User: The target is a bacterial molybdopterin dinucleotide-binding domain-containing protein, with this sequence: MNPLGGEKSSPIPIVIITYKDLFLWAARYKSVSDVDYERRAAQISLSADDLKSLGIDDSAQVRLANEFGSIVVQAKLDPRCPKGFGFMPRSRLTNRLTNYDPTRAKNPNFKRIEVTVEPVS

The starting design is a 67-residue minibinder: SEEEIERLRAEADRLIEELAREFPPEDAEEFRRYYREDKEELAEMPPIEFEHFLIIIVRNAKEMLGQ

Computed backbone of the complex, before any changes:
């Protein structure tokens, strides 16, 4: 038992589901702040259960890591997000968690990316 | 459920088309293709994953349209 309660966390397994960044593209035409949409590209939507398991609140920073690399992004509470999944726009950030090769004529779509998630401390 | 996914898909398609109409024609065509390709890829995934993708699309599209 951790006598300090809630200060430590264990990494949890998450499958990242990526989707195309349609709304960063659209923001340019709608005069929406680019800062808000750039921040969204560096966010991962997570379930309440997974945030609780991580011991963090909405907006906390998390490290996503696997055999290919690691990135730091901001956690976002999504009440409808299913447990065990994280949702992110596909980007240069998520590519760092894959075997993406920019010299290749075509890369896989990388719709499912297996990672561990831990709070940044 | 299959019924909820079909409702969400129809709503997402409608909202994305409404948003696309705000772009210059060439950009609108590219935006529609981008959405269609992503949706087709995600439709091959388990229903729980596809359903949540659709929820995200509807949520974000409504926000951008001011609905």
């Amino acid at each position: 038992m951790n006598p300090l309660g809630g200060e430590k966390s264990s990494p949890i397994p998450i499958v990242i589901i990526t989707y195309k960044d349609l709304f960063l593209w659209a923001a340019r035409y709608k005069s929406v702040s680019d800062v808000d949409y750039e921040r969204r590209a560096a966010q991962i939507s997570l379930s309440a259960d997974d945030l609780k398991s991580l011991g963090i609140d909405d907006s906390a920073q998390v490290r996503l890591a696997n055999e290919f690399g690691s990135i730091v992004v901001q956690a976002k509470l999504d009440p409808r997000c299913p447990k065990g999944f994280g949702f992110m726009p596909r980007s240069r950030l998520t590519n760092r968690l894959t075997n993406y090769d920019p010299t290749r004529a075509k890369n896989p779509n990388f719709k499912r990316i297996e990672v561990t998630v831990e709070p940044v401390s | 459920s299959e019924e909820e996914i079909e409702r969400l898909r129809a709503e997402a398609d409608r909202l994305i088309e409404e948003l696309a109409r705000e772009f210059p024609p060439e950009d609108a065509e590219e935006f529609r293709r981008y959405y269609r390709e992503d949706k087709e890829e995600l439709a091959e995934m388990p229903p729980i994953e596809f359903e949540h993708f659709l929820i995200i699309i509807v949520r974000n599209a409504k926000e951008m349209l001011g609905q």

Where do they meet?

Expert: Mostly along the binder's second and third helices. The target offers nonpolar side chains on its strands (Ile17, Tyr19, Phe85, Phe87) and on a helical stretch (Leu22, Phe23, Trp25), along with charged residues such as Lys20, Asp78, Arg80, Lys111 and Arg112. All structures and binding changes here are computed, not measured. Each round edits the working design, meaning the best one so far.

User: What do E30Q and I56T do together?

Expert: They are predicted to diminish binding greatly. Binder Glu30, in helix 2, only grazes target Trp25, while Ile56, in helix 3, rests against target Tyr19 and Phe87. The variant cannot be placed reliably. A smaller, polar threonine may suit those rings poorly, but neither edit is isolated, and both are dropped.

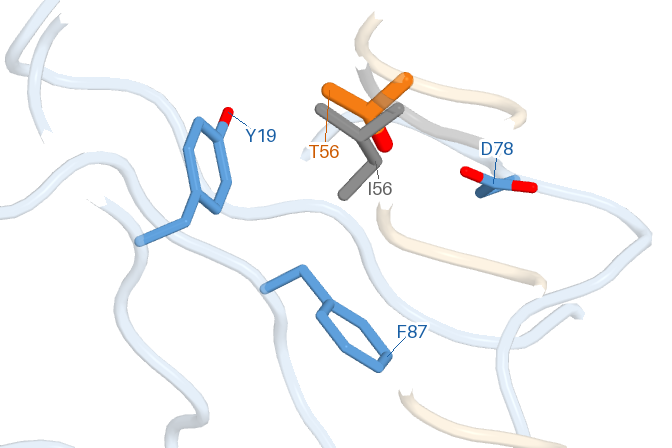
I56T beside target Tyr19, Asp78 and Phe87, with the old side chain gray, the new one orange and target residues blue. Throughout, dashed lines are the polar contacts of just the one model drawn; the description keeps to bonds found in a majority of the models.

User: And D38V, in helix 2?

Expert: Computed binding goes down sharply. The aspartate touches target Tyr19 and Lys20, hydrogen-bonds to the Lys20 backbone and forms a salt bridge with target Lys111. Valine's side chain can make neither polar link, which may be why no dependable pose emerges. Asp38 stays.

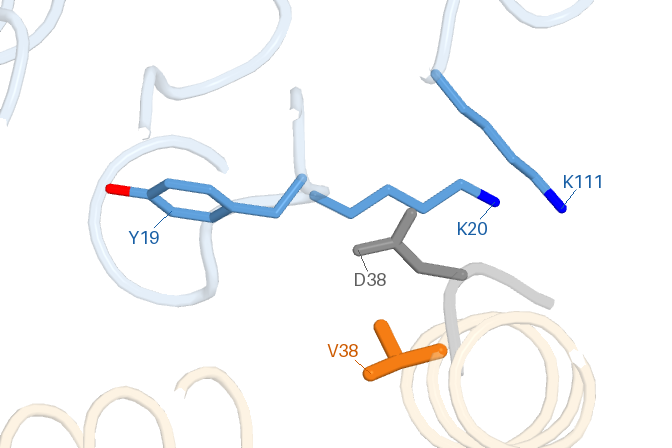
D38V with target Tyr19, Lys20 and Lys111.

User: What about M45L, in the loop before helix 3?

Expert: The modelled interface improves. Leucine meets the same target residues as methionine: Ile17, Lys111 and Arg112. Nearby, target Lys111 trades its salt bridge with binder Asp38 for links to binder Glu44 and the Glu41 backbone, and binder Leu42 reaches target Tyr19. The less flexible leucine may help this corner settle. M45L enters the working design.

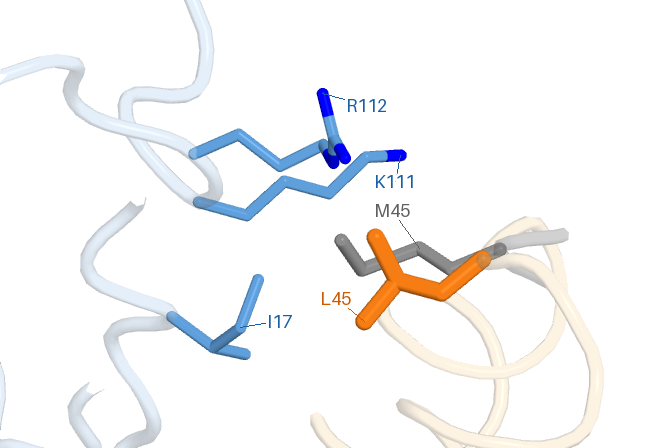
M45L with target Ile17, Lys111 and Arg112.

User: How does I57L fare in helix 3?

Expert: Predicted binding is about the same. Either isomer lies against target Leu22, so the branching seems to matter little, although binder Glu41 loses a contact with target Asn109. Ile57 is retained.

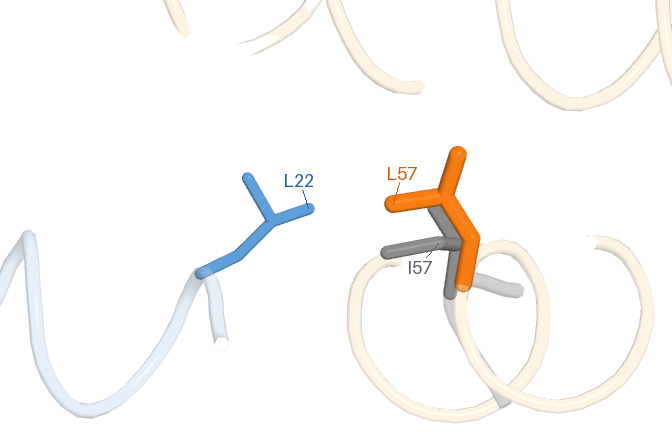
I57L beside target Leu22.

User: And I56M?

Expert: It is predicted to destabilize the complex severely. Methionine still touches target Tyr19 and Phe87, and binder Glu63 loses contact with target Phe23, which hardly explains so large a drop. Perhaps isoleucine's branched, nonpolar shape fits these rings especially well. The edit is discarded.

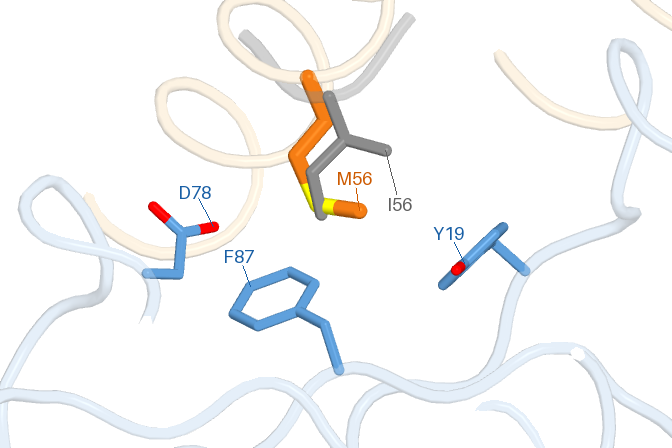
I56M with target Tyr19, Asp78 and Phe87.

User: What happens with E22Q, in helix 1?

Expert: Computed binding goes up. The glutamate's salt bridge to target Lys30 disappears, and glutamine finds no lasting partner. Meanwhile, binder Asn60 exchanges its contact with target Phe23 for a hydrogen bond to the target's Leu22 backbone. Removing the charge may let the binder sit more favorably, though that link is indirect. E22Q is carried forward.

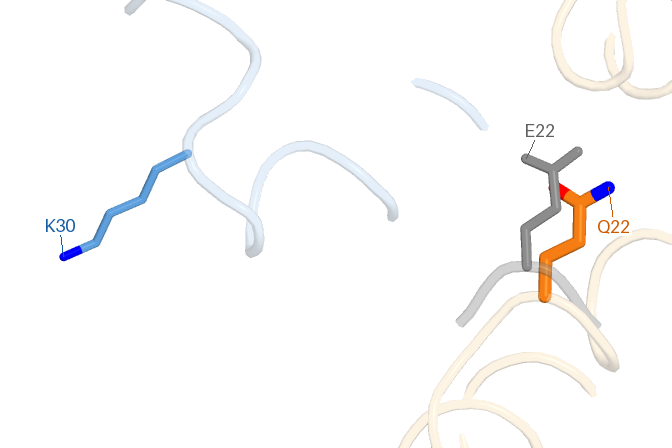
E22Q and target Lys30.

User: What about F53M with M64I, both in helix 3?

Expert: Predicted binding is much weaker. Binder Phe53 leans on target Tyr19, and methionine there adds target Ile17 and Phe87. Binder Ile64 keeps the old contacts with target Leu22 and Phe23, adding Ala26 and a backbone hydrogen bond to Lys30. However, helix 2 loses hydrogen bonds to target Lys20, Asp21 and Asn109, even as it gains salt bridges to Lys111. Touching more residues need not mean fitting better. Neither edit can be singled out, and neither is kept.

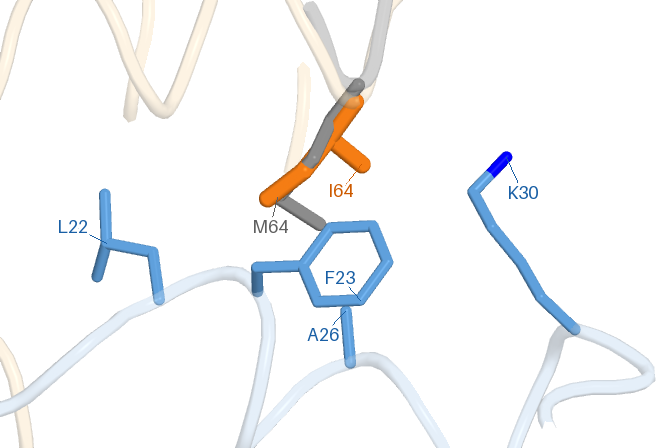
M64I with target Leu22, Phe23, Ala26 and Lys30.

User: And F31M, in helix 2?

Expert: Computed binding holds roughly steady. Phenylalanine covers target Leu22 and Trp25, whereas methionine reaches only Trp25. Binder Tyr34 also loses its hydrogen bond to the target's Asp21 backbone. A nonpolar chain against the tryptophan may be enough here, but the working design keeps Phe31.

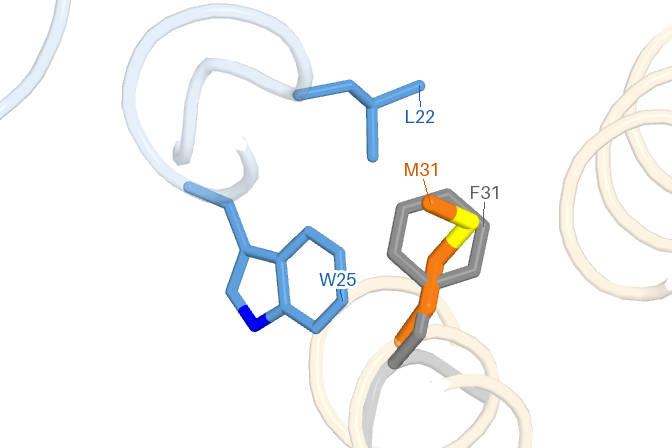
F31M with target Leu22 and Trp25.

User: What do D27G and E30K do in that helix?

Expert: They leave predicted binding essentially unchanged. Both acids form salt bridges with target Arg28, and both bridges vanish. Glycine hydrogen-bonds to target Tyr29 through its backbone, replacing the aspartate's bond, and lysine preserves the contact with target Trp25. New helix 1 contacts with target Phe23 and Lys30 may compensate, or the bridges may contribute little. The pair is set aside.

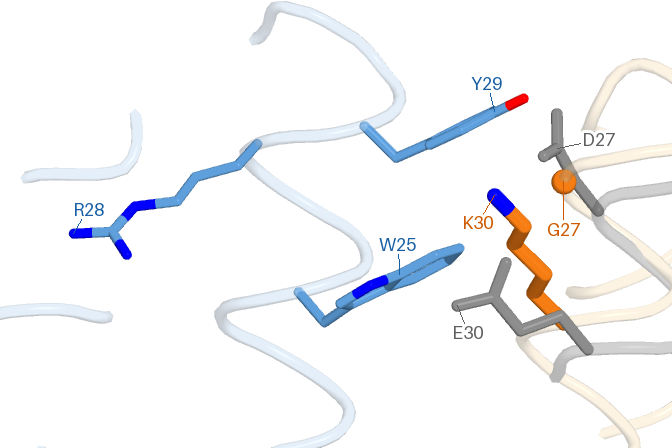
D27G and E30K with target Trp25, Arg28 and Tyr29.

User: How does M64V fare?

Expert: The modelled interface deteriorates. Methionine spans target Leu22 and Phe23, while valine meets Phe23 and Ala26. Binder Asn60 also loses its hold on target Leu22, hydrogen bond included. A short, beta-branched side chain may shift how this end of the helix sits. Met64 remains.

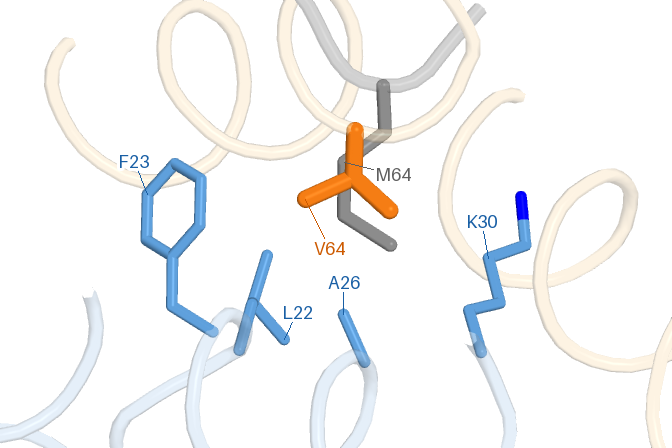
M64V with target Leu22, Phe23, Ala26 and Lys30.

User: And E4Y, early in helix 1?

Expert: There is no appreciable change in computed binding. The glutamate has no stable target partner, while tyrosine hydrogen-bonds to target Arg80. Such a bond competes with water, so its net value may be small. The edit is not adopted.

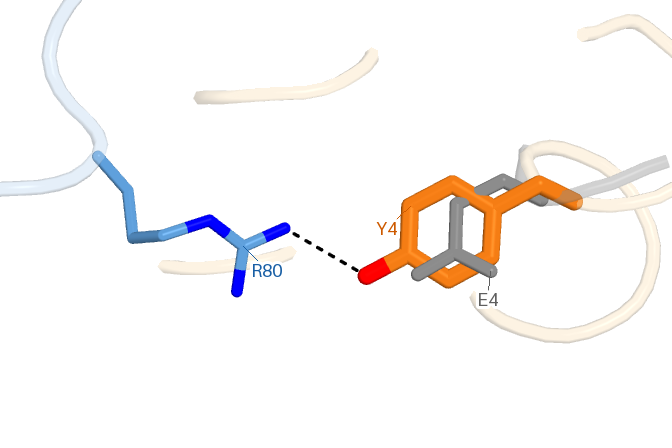
E4Y beside target Arg80.

User: What does L42V do in helix 2?

Expert: It is predicted to diminish binding. Leucine touches target Tyr19 and Lys111, but valine keeps only Lys111. The surrounding polar links rearrange: binder Glu41 loses its hydrogen bonds to target Asn109 and Lys111, and the latter's salt bridge moves from binder Glu44 to Asp38. Valine is probably too short to reach the tyrosine, and it is rejected.

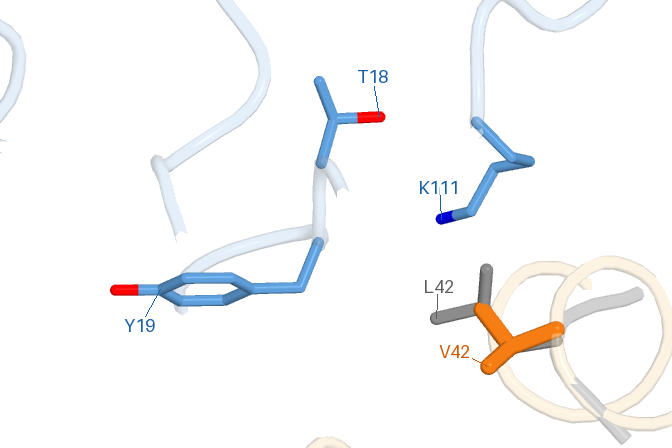
L42V with target Thr18, Tyr19 and Lys111.

User: And I55L, in helix 3?

Expert: Predicted binding stays level. Both side chains rest against target Arg80, a contact that apparently tolerates either shape. The working design keeps Ile55.

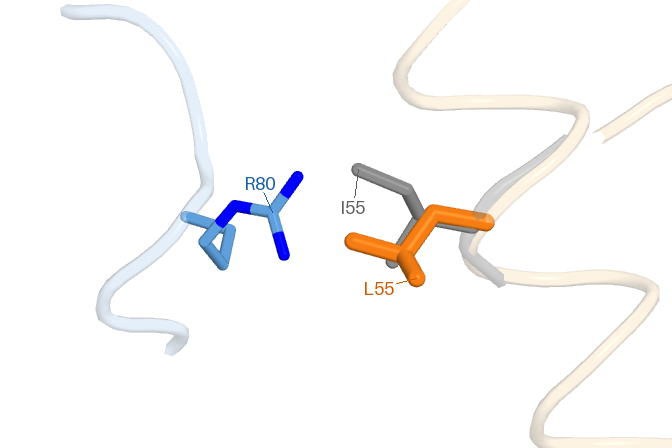
I55L beside target Arg80.

User: What about H52A, in the same helix?

Expert: Computed binding goes down steeply. The histidine hydrogen-bonds to target Asp78 and the Arg80 backbone while nestling among target Arg80, Cys81, Pro82 and Phe87. With alanine, no trustworthy pose is found. Presumably a methyl group can replace neither the ring's bulk nor its polar nitrogens. His52 stays.

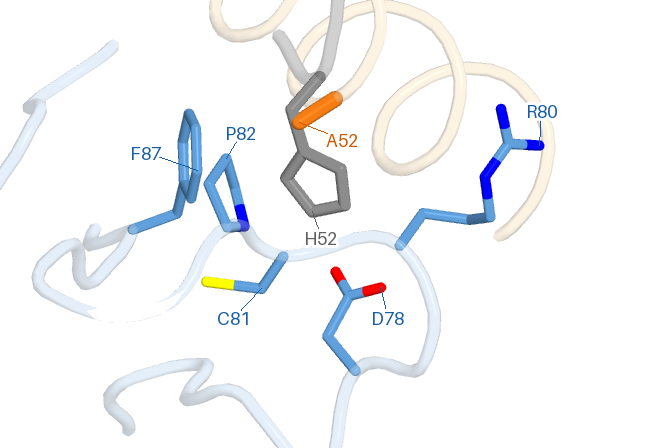
H52A with target Asp78, Arg80, Cys81, Pro82 and Phe87.

User: And H52V combined with I56F?

Expert: The pair is predicted to destabilize the complex greatly. The variant's placement is too uncertain to assign contacts. Valine cannot supply histidine's hydrogen bonds to target Asp78 and Arg80, and phenylalanine may crowd target Tyr19 and Phe87 where isoleucine fits. Either or both could be responsible, and both are dropped.

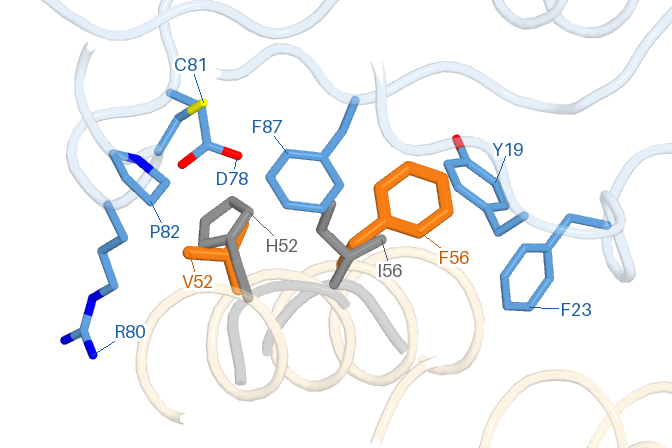
H52V and I56F with target Tyr19, Phe23, Asp78, Arg80, Cys81, Pro82 and Phe87.

User: What comes of a round with L42K in helix 2 and N60Q in helix 3?

Expert: Predicted binding is stronger. Lysine keeps leucine's contacts with target Tyr19 and Lys111, adds Ile17 and hydrogen-bonds to the target's Thr18 backbone, although it approaches the like charge of target Arg90. Glutamine retains asparagine's contact and backbone hydrogen bond with target Leu22, and adds a hydrogen bond to target Asp21 and contact with Phe23. Extra reach may help at both positions, but their shares cannot be separated. Both join the working design.

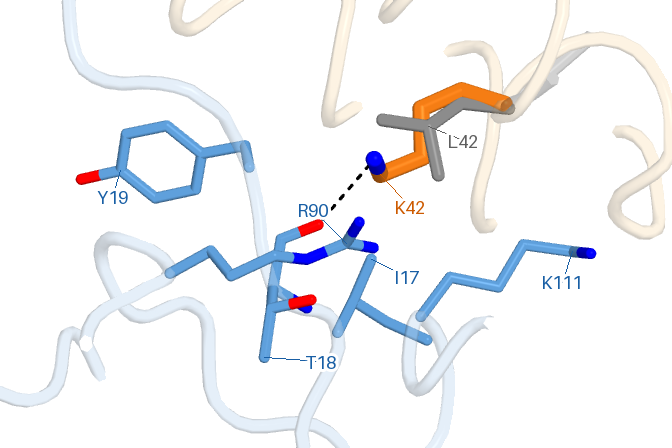
L42K with target Ile17, Thr18, Tyr19, Arg90 and Lys111.

User: And H52R with Q60M?

Expert: Predicted binding is far weaker, with no reliable pose. Arginine is longer than histidine and may not fit the niche by target Asp78 and Pro82. Methionine lacks the amide that bonds to target Asp21 and Leu22. The loss cannot be assigned to one edit, and neither is kept.

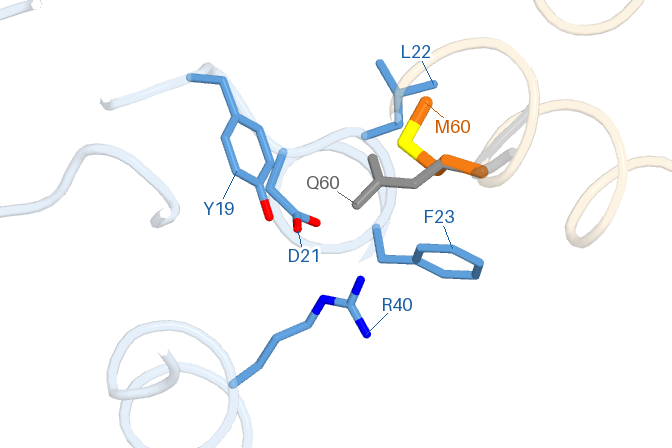
Q60M, with the variant laid onto the earlier design's pose, near target Tyr19, Asp21, Leu22, Phe23 and Arg40.

User: Which design is best overall?

Expert: The one carrying E22Q, L42K, M45L and N60Q. Its predicted binding is much stronger than the starting design's, and its interface is modelled with confidence.

Its sequence is: SEEEIERLRAEADRLIEELARQFPPEDAEEFRRYYREDKEEKAELPPIEFEHFLIIIVRQAKEMLGQ

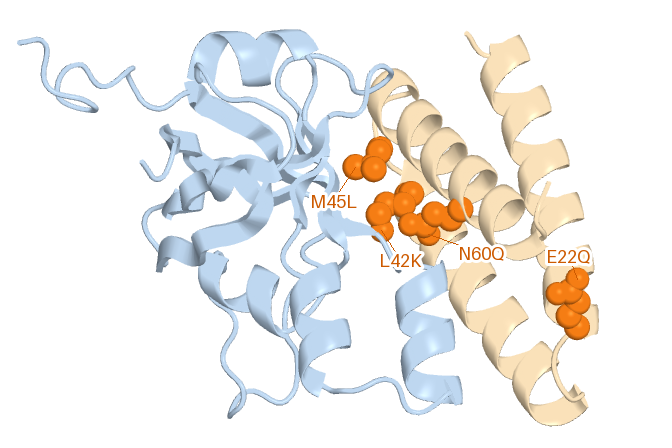
The whole final complex, with the target pale blue, the binder pale orange and side chains that differ from the start as orange spheres.

User: So what does this target want from a binder?

Expert: The predictions favor three binder anchors, each costly to replace on its own: histidine at 52 for target Asp78 and the Arg80 to Pro82 loop, isoleucine at 56 against target Tyr19 and Phe87, and aspartate at 38 for the target's Lys20 backbone.

Around these, they favor leucine at binder position 45, neutral glutamine over glutamate at 22, and methionine at 64 across target Leu22 and Phe23. Lysine at 42 and glutamine at 60 are favored as a pair, both lying along nonpolar target groups and ending in hydrogen bonds to the target's backbone. Binder positions 4, 27, 30, 31, 55 and 57 tolerate the edits tried, without predicted gain.

The predictions argue against valine at 38, 42 or 64, against removing the histidine ring at 52, and against treating nonpolar side chains as interchangeable at 56. Overall, they seem to reward close shape matching and hydrogen bonds to the target's backbone more than additional salt bridges.